The target was a DUF4340 domain-containing protein: MGQLLRLNFENVDNTFKLLSALPNDRRVDELELLVNGEMKVLQRDGEKWKFKDNENFDSNRLADAIGKAITLRFRII

The starting antibody Fv, numbered sequentially along each chain, was: VH: QVQLVQSGAEVKKPGASVKVSCKAFGYIFTGANIHWVRQAPGQGLEWVGWINDLNGRTRYAQKFQGRVTMTRDTSISTAYMELSRLRSDDTAVYYCARQDLDLLPRLDSWGQGTMVTVSS VL: DIQMTQSPSSVSASVGDRVTIACQASQYVSSYLNWYQQRPGKAPQLLIYAASSLQSGVPSRFSGSGSGTDFTLTINSLQPEDFATYYCQQTYSSPWTFGGGTKLEIK

The predicted pose of the binder on its target:
């Protein structure tokens, strides 16, 4: 379980925390997160990330930003 | 040790508004969510929503959307819940509760509750 | 919204008994399920979080189990102070809905 992290995205403060255990090979298609204290499932969407069962364009831009931050920080493949 | 101390009981007429306060001790507002949960006499617990204590972001249950406003004053570590256009079925004890965002989701600190009575 | 159904709605038991309370979610909630105790006239208190994790300061006679949609709170060796109402709450999806409660009465 990861630390509570902060992300300023489009001038809005967000917090997120990785809840999923990561496999040793770092190959994951889904991640459980707390985003602003709410449970979200982050899924790959091609080269981007989205929130599971979410078609809202604006919230999926946040999902992509979080997914990229997590990918870099935790070395996700 | 975190403590949440709420304002005193309120008696209101239908159509009025009520504003309940929740003052935090043992931590300063640094990014926890403060939840509001109500309980009508003899009934179960009903989630109203939350406010982030630092940045003011909110989430409301759909049932209360348009009637509830949650605010906070970081300088005195106090969260507020205001409910407007009160009806008799808003009679309940209103609790505040804290969610530490660095922990698995839970409400581990609760205020003592504020009785709001709405009567004609 | 995810509905939480508790059963039974009330139970009478004796000191020393083992009591089991069930909670069922209308949709998958993983293990994001909490249990609270509420004594008469008092605020709720957290007992169990993440389905099975015991909150600090809670006696070990309390335990939780389950995942997905079916969850159980168990009280081993019931004590007089356990007279209270117990609520489950899912924290998987907003709104964080509670079960209807189970009132435990001591015979």
């Amino acid at each position: 379980m990861g630390q509570l992290l902060r992300l300023n995205f489009e001038n809005v403060d967000n917090t997120f925390k990785l809840l999923s255990a990561l496999p040793n090979d770092r190959r994951v298609d889904e991640l459980e997160l707390l985003v602003n204290g709410e449970m979200k499932v982050l899924q790959r969407d091609g080269e981007k990330w989205k929130f599971k069962d979410n078609e809202n364009f604006d919230s999926n831009r946040l999902a992509d930003a979080i997914g990229k931050a997590i990918t870099l920080r935790f070395r996700i493949i | 040790q975190v403590q949440l101390v709420q304002s005193g009981a309120e008696v209101k007429k239908p159509g009025a508004s009520v504003k309940v306060s929740c003052k935090a001790f043992g931590y300063i507002f640094t990014g926890a969510n403060i939840h509001w949960v109500r309980q009508a006499p003899g009934q179960g617990l009903e989630w109203v929503g939350w406010i982030n204590d630092l940045n003011g972001r909110t989430r409301y249950a759909q049932k209360f959307q348009g009637r509830v406003t949650m605010t906070r004053d970081t300088s005195i570590s106090t969260a507020y819940m205001e409910l407007s256009r009160l009806r008799s079925d808003d009679t309940a004890v209103y609790y505040c509760a804290r969610q530490d965002l660095d922990l698995l989701p839970r409400l581990d600190s609760w205020g003592q509750g504020t009785m709001v009575t709405v009567s004609s | 919204d995810i509905q939480m159904t508790q059963s039974p709605s009330s139970v009478s038991a004796s000191v020393g008994d083992r009591v089991t309370i069930a909670c069922q979610a209308s949709q998958y909630v993983s293990s994001y399920l909490n249990w609270y105790q509420q004594r008469p006239g008092k605020a709720p208190q957290l007992l169990i979080y993440a389905a099975s994790s015991l909150q600090s300061g809670v006696p070990s006679r309390f335990s939780g189990s389950g995942s997905g949609t079916d969850f159980t709170l168990t009280i081993n060796s019931l004590q007089p102070e356990d007279f209270a109402t117990y609520y489950c709450q899912q924290t998987y999806s907003s709104p964080w809905t509670f079960g209807g409660g189970t009132k435990l009465e001591i015979k």

All structures and binding effects here were computed rather than measured, so they may be mistaken.

The first candidate, VL Y32F in CDR-L1, was predicted to improve binding. Tyrosine had rested against target L19 and M39 and hydrogen-bonded to target E32. Phenylalanine kept both nonpolar contacts without that bond, suggesting that the hydroxyl did not repay the cost of taking it out of water. This candidate became the baseline.

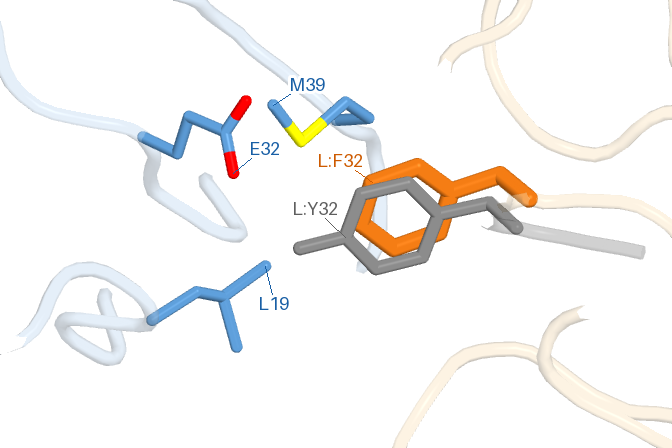
VL Y32F beside target L19, E32 and M39, with the old side chain gray, the new one orange and target residues blue. Each close-up shows one of several predicted models, with close polar atoms joined by dashes; the text counts only contacts that most of the models share.

VH N33T in CDR-H1 left predicted binding about the same and was not kept. Asparagine had hydrogen-bonded to the backbone of target N36, which threonine only grazed. VH R57 and VL F32 also lost contacts, while VH L54 settled against target D13, perhaps compensating.

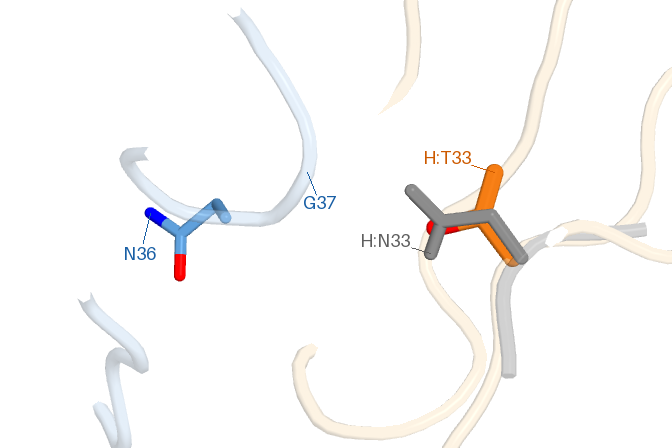
VH N33T beside target N36 and G37.

VH D53A in CDR-H2 outperformed the baseline in silico and was carried forward. Neither side chain contacted the target steadily, but the neighbors changed partners. VH L54 now met target D13, and VH N55 lay against target V12 and hydrogen-bonded to target N36. VH R57 gave up its bond to the target D13 backbone and its packing against target N36. Removing the charge may have let the loop sit more favorably.

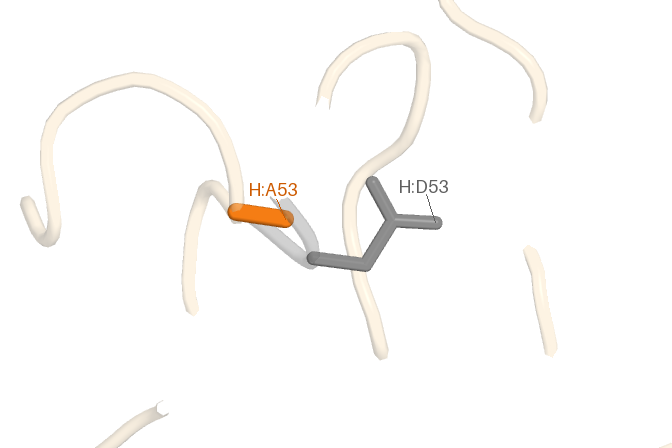
VH D53A, with no target residue near enough to be drawn.

With VL Y92W in CDR-L3, the Fv was about as likely to bind, by the model. Either ring lay against target M39, so the larger one apparently added nothing useful. Tyrosine stayed.

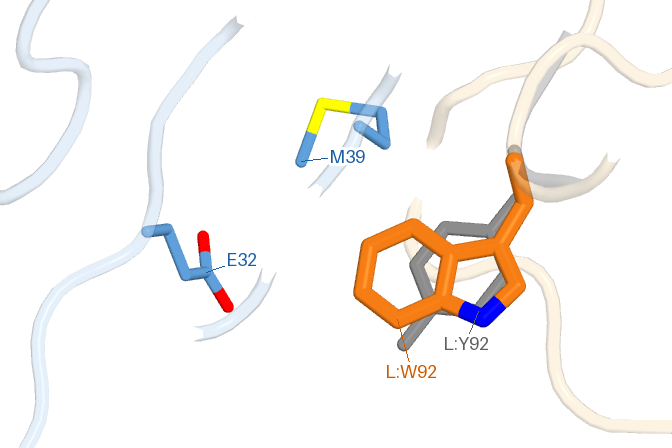
VL Y92W beside target E32 and M39.

VH N33F was predicted to destabilize the complex severely and was rejected. The candidate could not be placed reliably on the target, leaving its contacts unknown. Since threonine had been tolerated without the backbone bond to target N36, the bulk of the ring was a likelier cause than the missing bond.

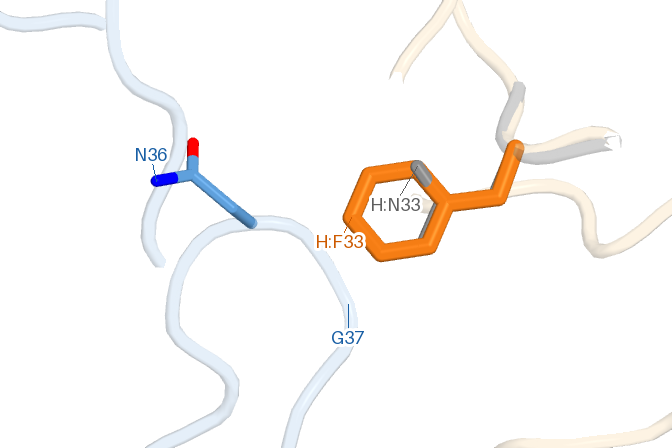
VH N33F, laid onto the baseline's pose, beside target N36 and G37.

VH N52D in CDR-H2 made binding far less likely, by the model, and was dropped. Both side chains only brushed target N36, but the hydrogen bond from VH N55 to that residue disappeared. Aspartate nearly matches asparagine in shape, which pointed to the cost of an unpaired negative charge at the interface.

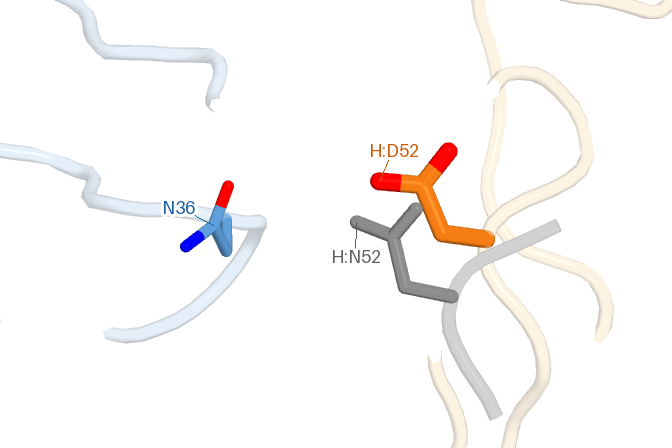
VH N52D beside target N36.

VL F32V performed on a par with the baseline in silico. The smaller valine lost target L19 and scarcely reached target M39. Among several accompanying shifts, VH L104 moved from target M1 to target L19, possibly covering for the missing ring. Phenylalanine was retained.

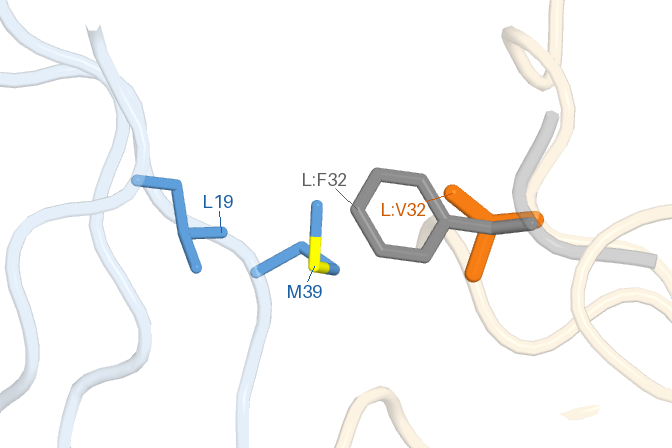
VL F32V beside target L19 and M39.

VH Q99M in CDR-H3 was predicted to impair binding and was set aside. Glutamine had hydrogen-bonded to the backbone of target G37, whereas methionine could only lean against it. Glycine offers little besides backbone, which probably suited an amide better. VH N55 also lost its contact with target V12, and VL S94 its hydrogen bond to target E38.

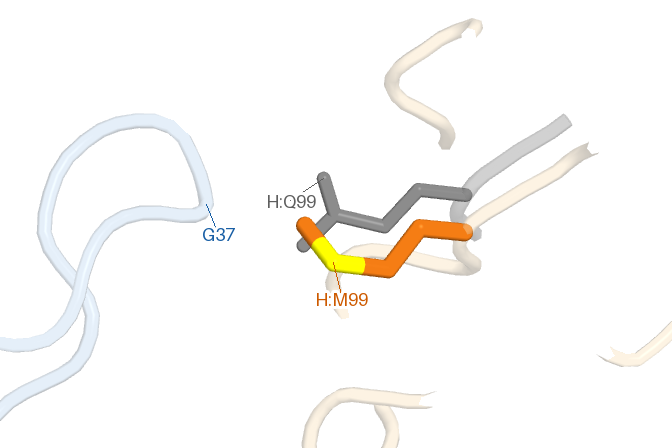
VH Q99M beside target G37.

VH L103V in CDR-H3 made no clear difference to predicted stability, so leucine remained. Leucine had skimmed target L34, and valine skimmed target M1 and L34, consistent with a position that contributed little directly.

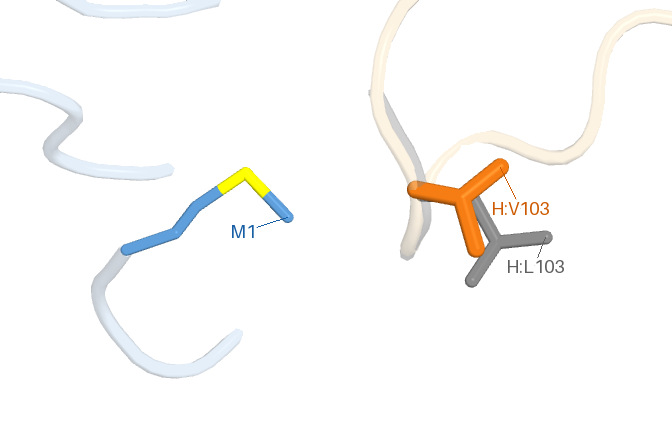
VH L103V beside target M1.

VH L54N in CDR-H2 roughly matched the baseline in silico and was not adopted. Leucine had packed against target R6 and D13, which asparagine hardly reached. VH N55 lost its bond to target N36 and VH L101 its contact with target L4, while VH R57 gained one with target V12. That gain may have offset the losses.

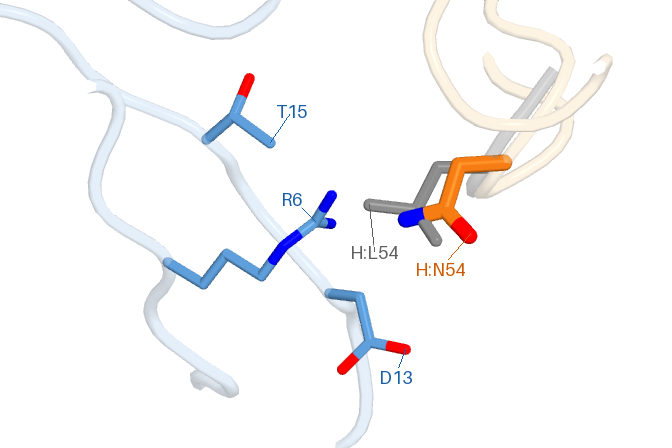
VH L54N beside target R6, D13 and T15.

VH L54Q underperformed in silico and was discarded. Glutamine lay against target D13 and added a hydrogen bond to it, but no longer packed against target R6. VH N55 and VH L101 suffered the same losses as with asparagine, this time without the gain at VH R57. The new hydrogen bond was apparently too little compensation.

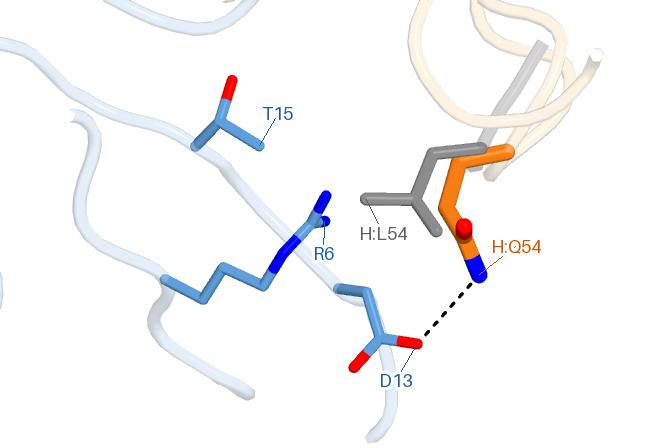
VH L54Q beside target R6, D13 and T15.

VH L101M in CDR-H3 was predicted neither to improve nor to impair binding, and leucine stayed. The side chain switched partners from target L4 to target N36, seemingly an even trade. VH N55 again lost its bond to target N36, suggesting that this loss alone could not explain the large penalty for VH N52D.

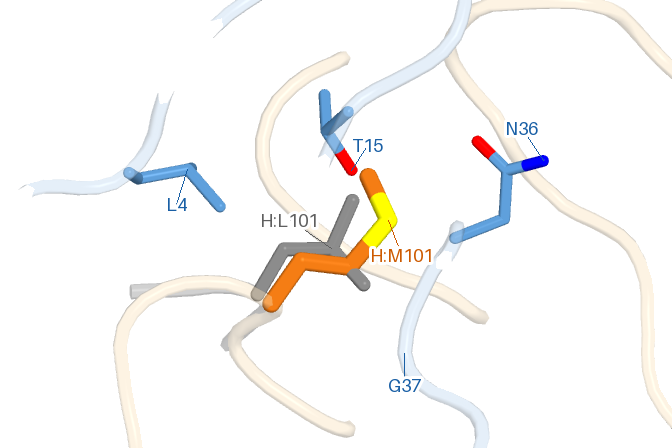
VH L101M beside target L4, T15, N36 and G37.

VH L54K was predicted to impair binding greatly and was rejected. Lysine packed against target D13 without forming a salt bridge and lost target R6. The losses at VH N55 and VH L101 matched those with asparagine and glutamine, so contacts did not explain the size of the drop. Repulsion between lysine and target R6 was a plausible cause.

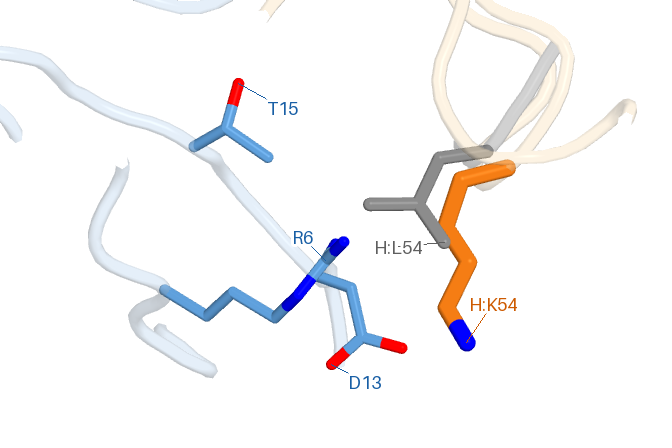
VH L54K beside target R6, D13 and T15.

VL S94G in CDR-L3 left the Fv no more or less likely to bind, by the model. Serine's hydrogen bond to target E38 vanished, as did the bond from VH N55 to target N36. Target E38 was also engaged by VH W50 and VH R59, which may have made the serine dispensable. The baseline was unchanged.

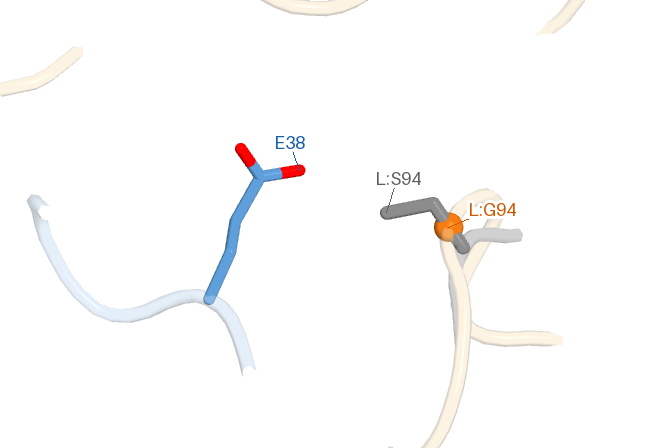
VL S94G beside target E38.

VL F32M had little effect on predicted stability and was not kept. Methionine preserved the contact with target M39 but not with target L19. Together with valine, it suggested that this position accepted nonpolar side chains of various shapes.

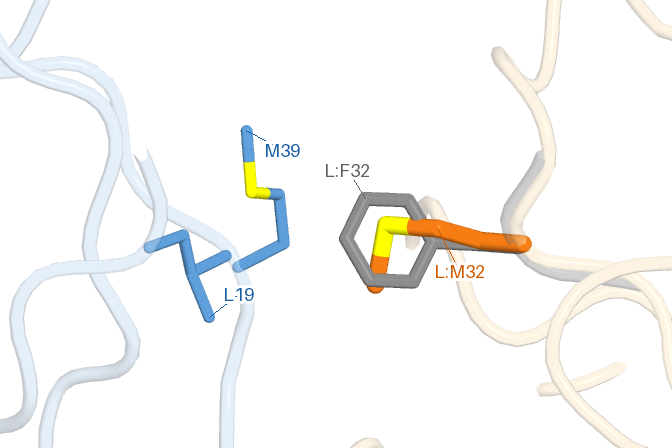
VL F32M beside target L19 and M39.

VH R57L in CDR-H2 was predicted to stabilize the complex and joined the baseline. By this stage arginine made only glancing contact with target N36, and leucine lightly touched target V12, N14 and N36. Such faint contacts did not account for the gain. Removing a flexible, charged side chain that lacked a partner may have lowered the cost of binding.

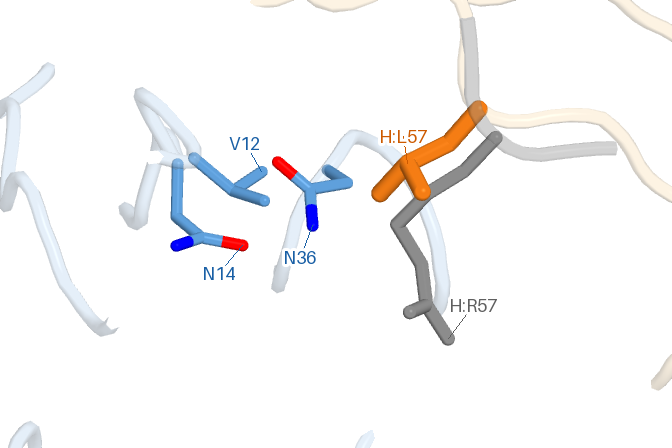
VH R57L beside target V12, N14 and N36.

VL S30K in CDR-L1 performed much like the baseline in silico and was not adopted. Serine had no lasting contact with the target, whereas lysine formed a salt bridge with target E32. The attraction may have been cancelled by the cost of desolvating and ordering the two side chains.

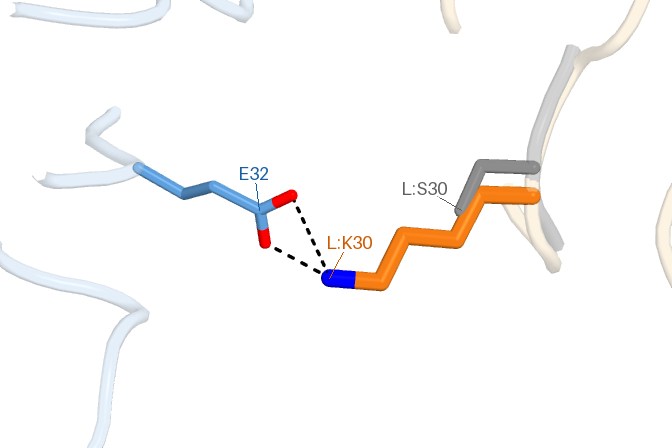
VL S30K beside target E32.

The best design combined VL Y32F + VH D53A + VH R57L. By the model, it was far more likely to bind than the start, and its interface was predicted with confidence.

Its sequence was: VH: QVQLVQSGAEVKKPGASVKVSCKAFGYIFTGANIHWVRQAPGQGLEWVGWINALNGLTRYAQKFQGRVTMTRDTSISTAYMELSRLRSDDTAVYYCARQDLDLLPRLDSWGQGTMVTVSS VL: DIQMTQSPSSVSASVGDRVTIACQASQYVSSFLNWYQQRPGKAPQLLIYAASSLQSGVPSRFSGSGSGTDFTLTINSLQPEDFATYYCQQTYSSPWTFGGGTKLEIK

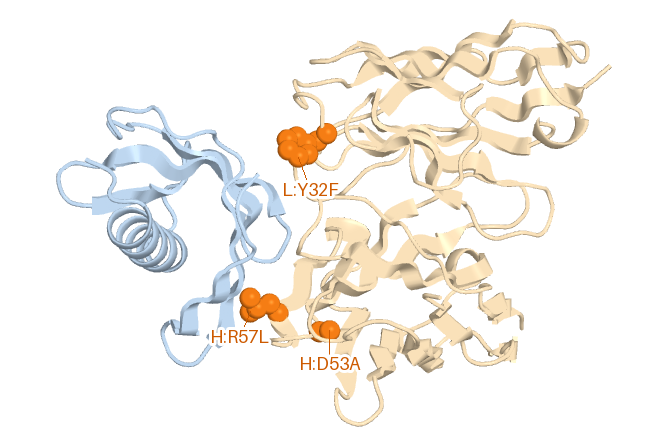
The final complex, with the target pale blue, the binder pale orange and the side chains of VL Y32F + VH D53A + VH R57L as orange spheres.

Overall, the predictions favored a binder that met the target's backbone with neutral amides: VH N33 at target N36, VH Q99 at target G37 and VH N55 at target D13. Around these lay nonpolar packing, with VH L54 against target R6 and D13, VH L101 against target L4, and VL F32 and VL Y92 against target M39. The last three binder positions tolerated other hydrophobic side chains. The modelled interface also included salt bridges from VH R59 to target E38 and from VH D102 to target K17, and packing by VH W50, L104 and P105 against target E38, M1 and L34, respectively, though none of these positions was varied.

In CDR-H2, the predictions favored uncharged residues wherever no salt bridge formed: asparagine at VH 52, alanine at VH 53, and leucine at VH 54 and VH 57. They argued against a bulky ring at VH 33, an acid at VH 52, glutamine or especially lysine at VH 54, and methionine at VH 99. An extra polar contact was not enough to improve predicted binding, and at VL 32 the plain ring was preferred to the hydrogen-bonding tyrosine.